Mutating a minibinder against a Bacillota URO-D domain protein

The binder covers a helical patch of nonpolar and aromatic side chains, flanked by strands and loops, on a uroporphyrinogen decarboxylase (URO-D) domain-containing protein from Bacillota. Nothing here is measured in a lab: the structures are computed, and every effect is judged from a prediction of the interface.

Target sequence: MTNRERALNLLHFKPVDRLPAVHFGYWPELLVEWAEQGKIPAELSRGWGDGNDKDMELDKLIGWDYNWSHVHGPVMGLFPAFEKTVLEVLPDGTQRVQNSSGLIERMHPGVVSIPQEDDYLLKDREAFETLYKPKMQFSADRIDTEYWKKYNEEVYDKLDVPLGISLGSVLGDIRNMVSVIGMSYLMYDEDEDLFADIIDTYAEMQYRCVEAVLEAGARFDFGHFWEDICFNSGPLLSPAVFEELCARHYKRRCDLLRKYGIDLISLDCDGVTEKLQQTWLDNGVNILFPIEVGTWGDQFEPARNRFGTRQLGVGAMDKTALRKDKAAVDAELERIRRMVSLGGFIPCPDHRLMPGTKFELVQYYADEIKKIRP

Starting binder, 70 residues: MTIEEAYEKADEELKILQKDEEYKGYSEGELLVLALLSVIRSYGDELSEENIKEIIAVSREIHAEEQRKR

Here is the predicted structure of the unmutated complex.
Amino acid sequence: MTNRERALNLLHFKPVDRLPAVHFGYWPELLVEWAEQGKIPAELSRGWGDGNDKDMELDKLIGWDYNWSHVHGPVMGLFPAFEKTVLEVLPDGTQRVQNSSGLIERMHPGVVSIPQEDDYLLKDREAFETLYKPKMQFSADRIDTEYWKKYNEEVYDKLDVPLGISLGSVLGDIRNMVSVIGMSYLMYDEDEDLFADIIDTYAEMQYRCVEAVLEAGARFDFGHFWEDICFNSGPLLSPAVFEELCARHYKRRCDLLRKYGIDLISLDCDGVTEKLQQTWLDNGVNILFPIEVGTWGDQFEPARNRFGTRQLGVGAMDKTALRKDKAAVDAELERIRRMVSLGGFIPCPDHRLMPGTKFELVQYYADEIKKIRP
Amino acid sequence: MTIEEAYEKADEELKILQKDEEYKGYSEGELLVLALLSVIRSYGDELSEENIKEIIAVSREIHAEEQRKR
């Protein structure tokens, strides 16, 4: 049974010979740690990315079958992006930096920390019309025609892994343009149409990009959205506003994929997703991913109980076990067997693997998961 | 939820943010903006439209003041 067959069978409730060992990547700092510990060649700690040659070499070394984030797509963001620019240096040495999304961050040189979201460019209708809308237009330059002509033969047919098409982001990229603060202000802007116009403009461009790739004949096993719109306390916006402004854009891209015979669509969102799951499922997104485990516990079994076999999952393996010991990994393996028994589920760490993750525990997990005969 | 209850929830969140290492570089005003907006995010279904508008207006004023102090 091939890796592609195994993934498709699991997510369609069909028999498989064993579970796959699946991940969705690493923090770069972890790969540096493993190289310094002598666990991996130093060259694998540089230039790693989802689905690239170094990712596949690490899969062999560790014992993974594949990376769920092995996803291909056209240029679906701001085009051209904003130039990364140091705008000023404050008296204490902190730099105010405009990033590629037009978000302005405070960064202190020589200190490893999460950048502070200081300001943003997308404040009103004028900023949208003059600075952002031109960068949100579809153009043929977004589509690498030479790459897509060769994709089926050189990538899809050549690799024995499930391959995703990027569906972009309905809302998460906009959150990255304006921060959490700016998104709240857009939702309640005096210009009642502004937020919707931004979402619709961006979504139209992304739809046309996806359409162009599929019309070129490129084949994929699933669709993959990315959204960063939930926290530990739940979603960034009310479910009602989300349904009103975003639902149609999920539906339109999911309908397009199903027209091309792709009926598996995952969406990458961390945090507590419960309140958004109905909207996603009703509009064609049928795979929860990565099903983050926190103080709120498991999210997959509750979602399966609410929605039945319509709701699929990839994820839910608590990554913190891989920083502890073999007993913690064994306990986690037992915990996820419940979700495996429900069918329509592929276990996968619930986060990119973070610094402090123990190389030998990841190998052990990968070996043990492949022994499971569901 | 009353406006007074909403401000109480914002104060609770502010105290949490003030202790969080990830927010160490933020001023009290910046943290208050985040706390006010988190109340709308968490309790918006329990808030009247008028109360949401008030919280947004207060948040915008504080945010503008913090940017002027830069």

The binder meets the target mainly through its second and third helices. Each variant is made from the reference, the best design so far, and compared with it. Mutations are always in the binder.

1. E30D with I52M gives a predicted loss. On helix 2, E30 forms a salt bridge with target R106, though it also lies near the like charge of target D118. The shorter aspartate leaves both and hydrogen bonds to target Q116. On helix 3, M52 rests on target Y188 as the isoleucine does, but binder S59 stops packing against target Y185. Either mutation could be responsible, and the starting design remains the reference.

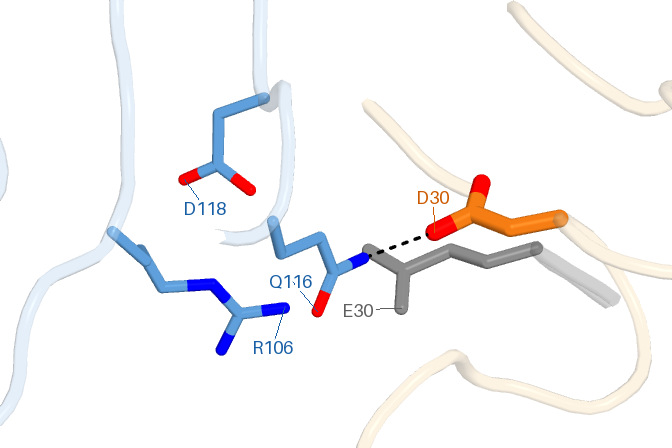
E30D beside target R106, Q116 and D118, with the old side chain gray, the new one orange and target residues blue. Throughout, dashed lines are the polar contacts of just the one model drawn; the description keeps to bonds found in a majority of the models.

2. I40V with R60L comes out far behind in the prediction. The smaller V40, on helix 2, still touches target Y188. L60, on helix 3, stays against target Y185 but has no polar group to replace the arginine's hydrogen bond to that residue's backbone, and binder S59 loses its packing there. Binder R41 and R70 gain hydrogen bonds elsewhere, yet a weaker hold on the two tyrosines may matter more. Both mutations are dropped.

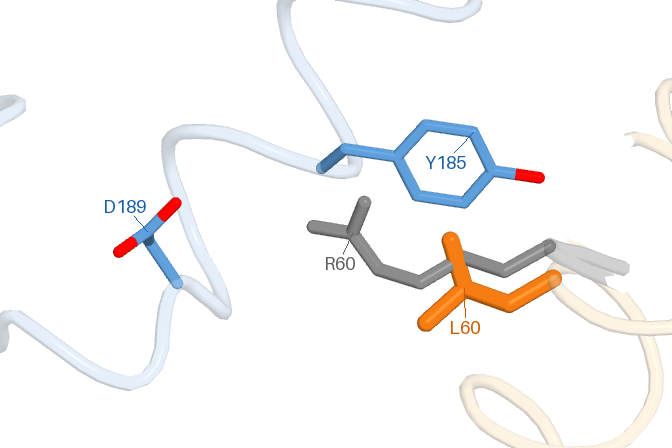
R60L with target Y185 and D189.

3. E22D with L37M shows a predicted loss and is set aside. Position 22, in a loop, has no steady target contact with either acid. L37, on helix 2, spans target I181, S184 and Y185, whereas methionine reaches only the last two. The branched leucine probably fits this surface better, although the pairing leaves that unproven.

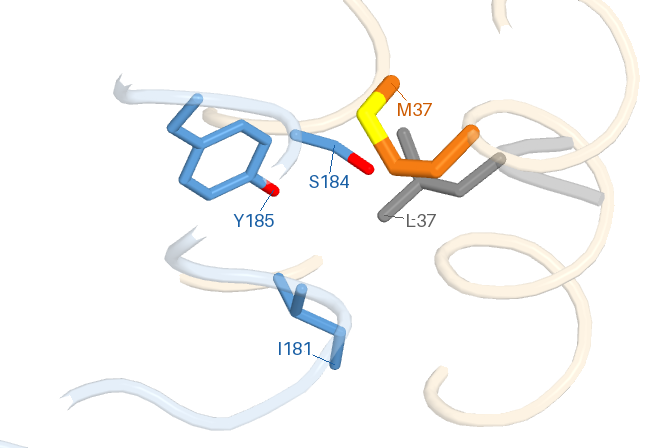
L37M with target I181, S184 and Y185.

4. S59E with R60W brings a large predicted loss. In the reference, these helix 3 neighbours both pack against and hydrogen bond to target Y185. The variant cannot be placed on the target with confidence, so its contacts cannot be read. A charge and a bulky ring may simply be too much beside the tyrosine. The reference is unchanged.

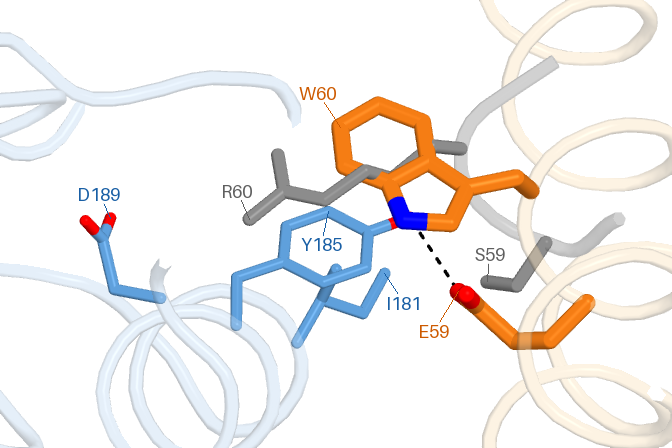
S59E and R60W with target I181, Y185 and D189.

5. E22A with L34Q leaves the prediction about level. Position 22 still has no lasting contact. On helix 2, Q34 lies against target I181 as the leucine does, and binder I56 picks up target Y185. Glutamine's methylene groups may supply enough nonpolar surface here. With no advantage, the variant is not kept.

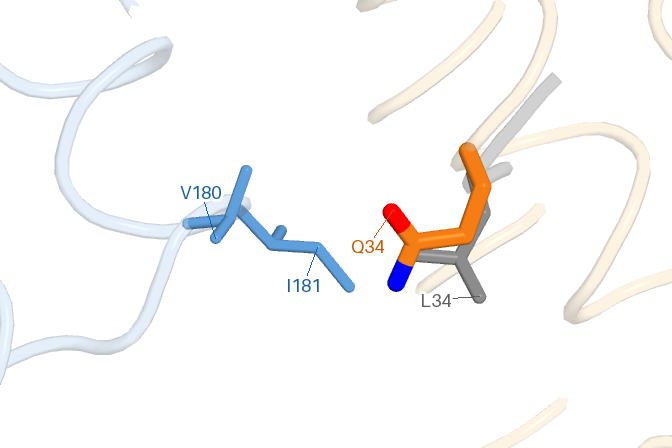
L34Q with target V180 and I181.

6. I56L with H63Q, both on helix 3, falls behind in the prediction. L56 adds target Y185 to the isoleucine's contact with target Y188. Q63 trades the histidine ring's packing on target I181 and Y185 for a hydrogen bond to Y185. Binder S59 also loses its packing and backbone hydrogen bond to that tyrosine. The new contacts seem a poor exchange for the old, and neither mutation stays.

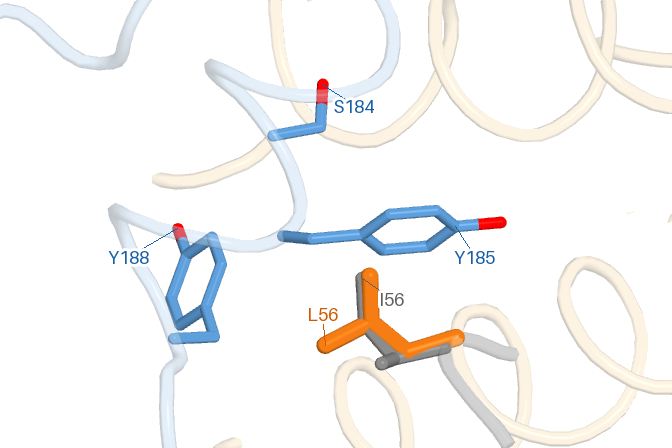
I56L with target S184, Y185 and Y188.

7. For E22F with S59M, the predicted loss is large, and the pair is discarded. No reliable bound arrangement emerges. E22 has no regular contact to lose, whereas S59 sits close against target Y185, so replacing its small hydroxyl side chain with a long nonpolar one is the likelier cause. An effect of the phenylalanine cannot be excluded.

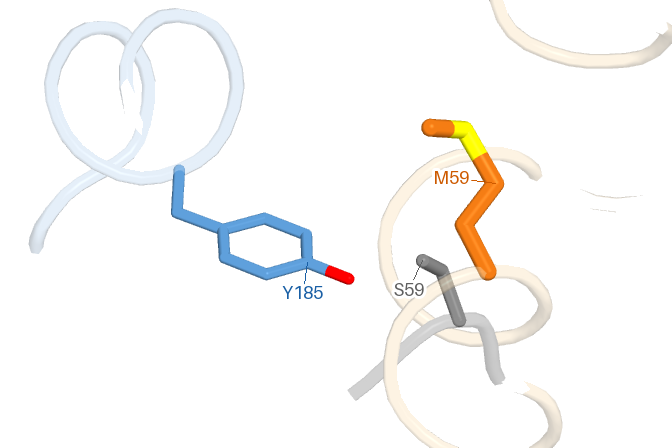
S59M with target Y185.

8. E22R with R41W produces a large predicted gain. R22 only grazes target I114 and N232. On helix 2, R41 packs against target F231 and L236; tryptophan keeps both, adds target V180 and L237, and hydrogen bonds to target S184 and the backbone of L236. Binder I56 also gains target Y185. A broad ring with a hydrogen bond donor suits this mostly nonpolar site, so W41 probably contributes most, though it is not tested alone. This variant becomes the reference, carrying both mutations forward.

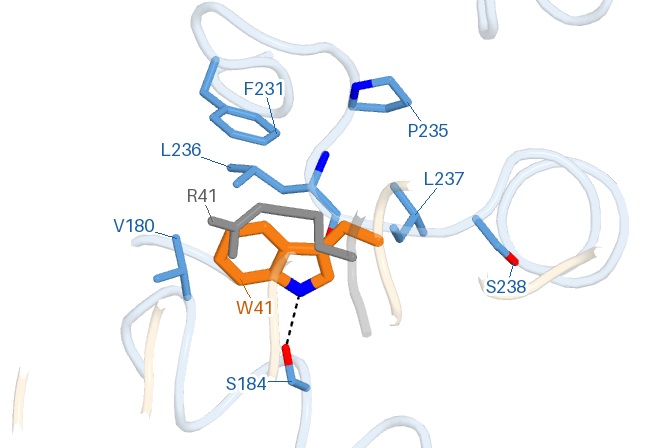
R41W with target V180, S184, F231, P235, L236, L237 and S238.

9. L37W with I40K ends far behind the new reference in the prediction. The original side chains cover target I181, S184, Y185 and Y188, while the variant has no trustworthy placement. Crowding at 37, a charge in the nonpolar contact at 40, or both could explain this. Neither is retained.

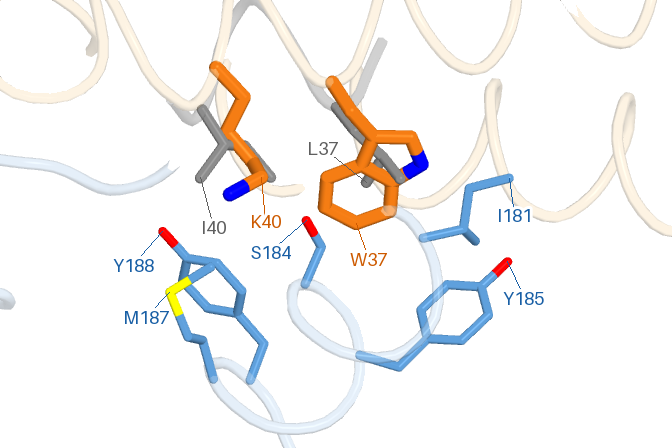
L37W and I40K with target I181, S184, Y185, M187 and Y188.

10. A large predicted loss follows L34M with S59V. M34 shifts from target I181 to V180. V59 still packs against target Y185, but both of the serine's hydrogen bonds to it disappear, and a new one from binder H63 apparently does not compensate. Since position 34 appears to tolerate glutamine, suspicion falls mainly on the valine. The reference stands.

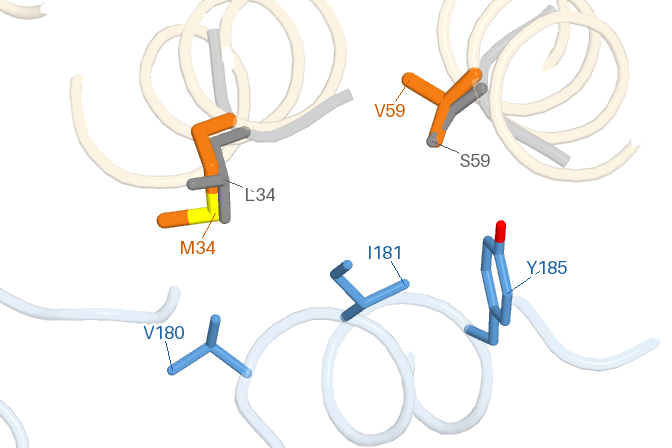
S59V and L34M with target V180, I181 and Y185.

11. I40L with S59I comes out far behind in the prediction and is dropped. L40 scarcely reaches target Y188, and I59 only brushes target Y185, without hydrogen bonds. Helix 2 contacts change too: binder E30 loses a hydrogen bond to target Q116, L34 leaves target I181, and L37 exchanges target S184 for V180. This suggests that a larger side chain at 59 disturbs how the helices sit, possibly helped by the change at 40.

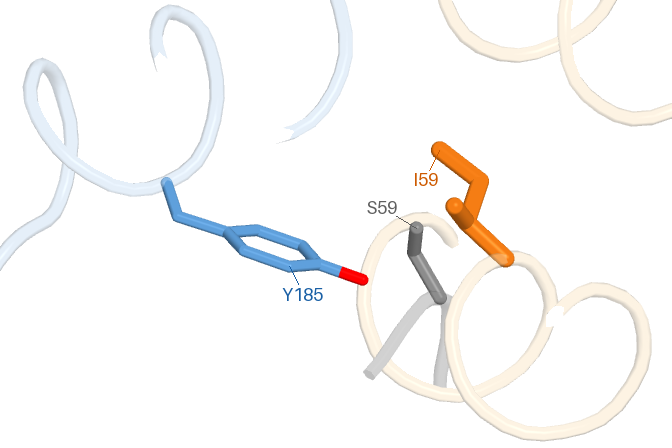
S59I with target Y185.

12. Combining L37F and R70A gives a large predicted loss. Like methionine, F37 keeps target S184 and Y185 but misses I181. Binder H63 also loses target I181, and S59 loses packing and a hydrogen bond to target Y185. At the C-terminus, alanine removes a like-charge approach to target R96 and just grazes target R106. Binder residues 22, 23 and 26 gain contacts around target I114 and P115, but these apparently cannot offset the disturbed centre. The pair is not kept.

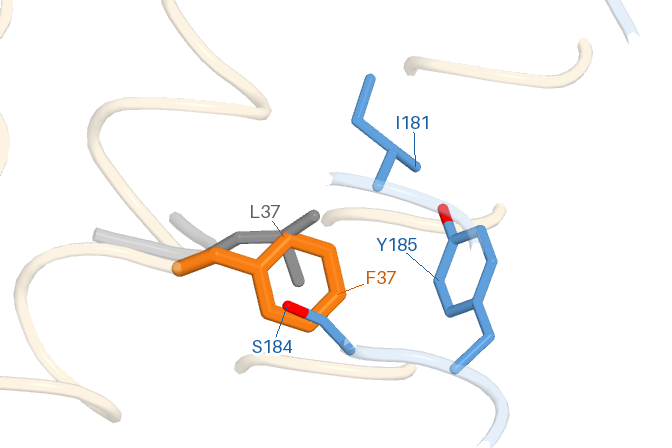
L37F with target I181, S184 and Y185.

13. I52F with R60K registers a predicted loss. F52 remains on target Y188. K60 packs against target Y185 without the arginine's hydrogen bond to its backbone, and binder I56 and S59 both stop packing on that tyrosine. Binder E13 gains a hydrogen bond to target S233. Either mutation might loosen helix 3, and the reference stays as it is.

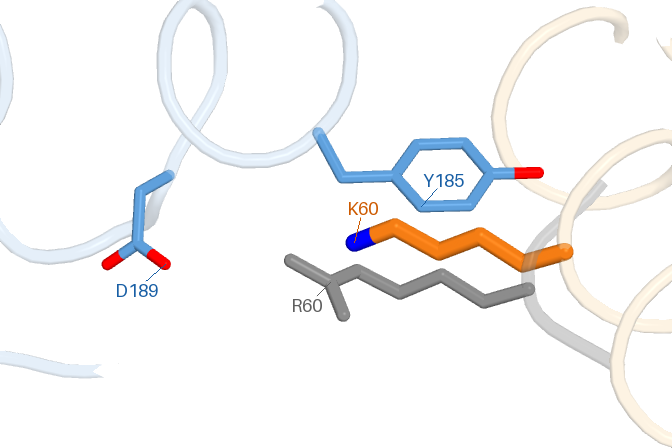
R60K with target Y185 and D189.

14. G25N with R60K comes out ahead in the prediction. In the reference, loop residue G25 has no consistent target contact, whereas asparagine packs against target H108. K60 keeps the packing on target Y185 and now hydrogen bonds to it through its own backbone. Lysine is therefore acceptable in this setting, which points toward I52F as the trouble in variant 13, though it does not show that K60 itself helps. Both mutations are carried forward.

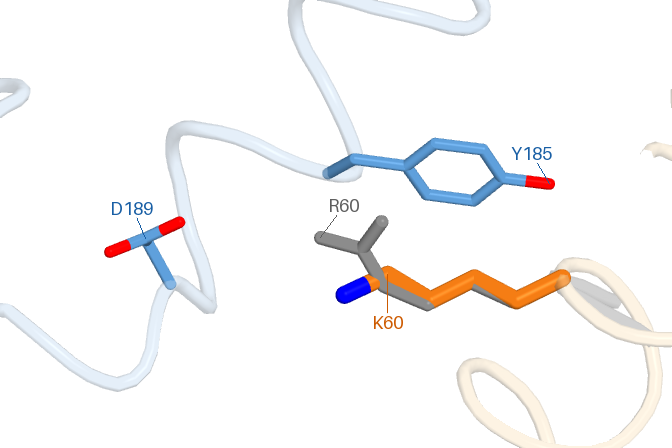
R60K alongside target Y185 and D189.

Variant 14 is the best design overall. It carries E22R, G25N, R41W and R60K, has a confidently modelled interface, and comes out far ahead of the start in the prediction.

Final binder: MTIEEAYEKADEELKILQKDERYKNYSEGELLVLALLSVIWSYGDELSEENIKEIIAVSKEIHAEEQRKR

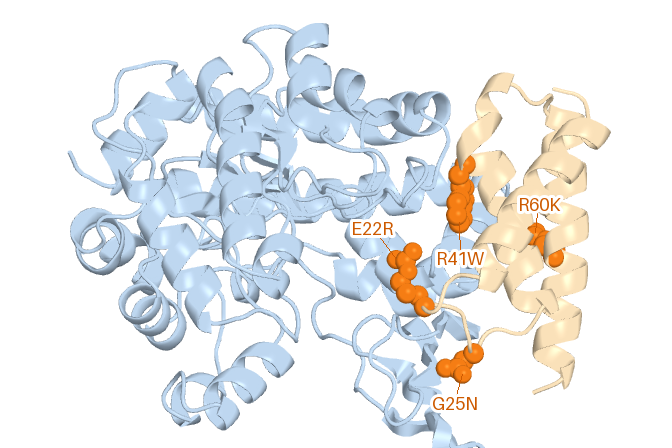
The whole final complex, with the target pale blue, the binder pale orange and side chains that differ from the start as orange spheres.

The predictions favor a binder that fits closely around target I181, Y185 and Y188. On helix 2, that means leucine at 37, with V33 and L34 alongside on target I181, and isoleucine at 40 on target Y188. On helix 3, I52 and I56 cover target Y188, while a small, hydrogen-bonding serine at 59, histidine at 63, and lysine or arginine at 60 surround target Y185. The clearest opportunity appears to be tryptophan at 41, which combines packing on target V180, F231, L236 and L237 with hydrogen bonds.

The edges seem more accommodating. The final model has binder R22 on target I114, N25 on target H108, D45 hydrogen bonded to target S238 and A240, and R70 in a salt bridge with target D118.

Because all mutations come in pairs, single-position preferences remain inferences. Still, the predictions disfavor every variant that enlarges S59 or replaces L37, I40 or I52, and they argue against gaining peripheral contacts at the expense of the fit around target Y185.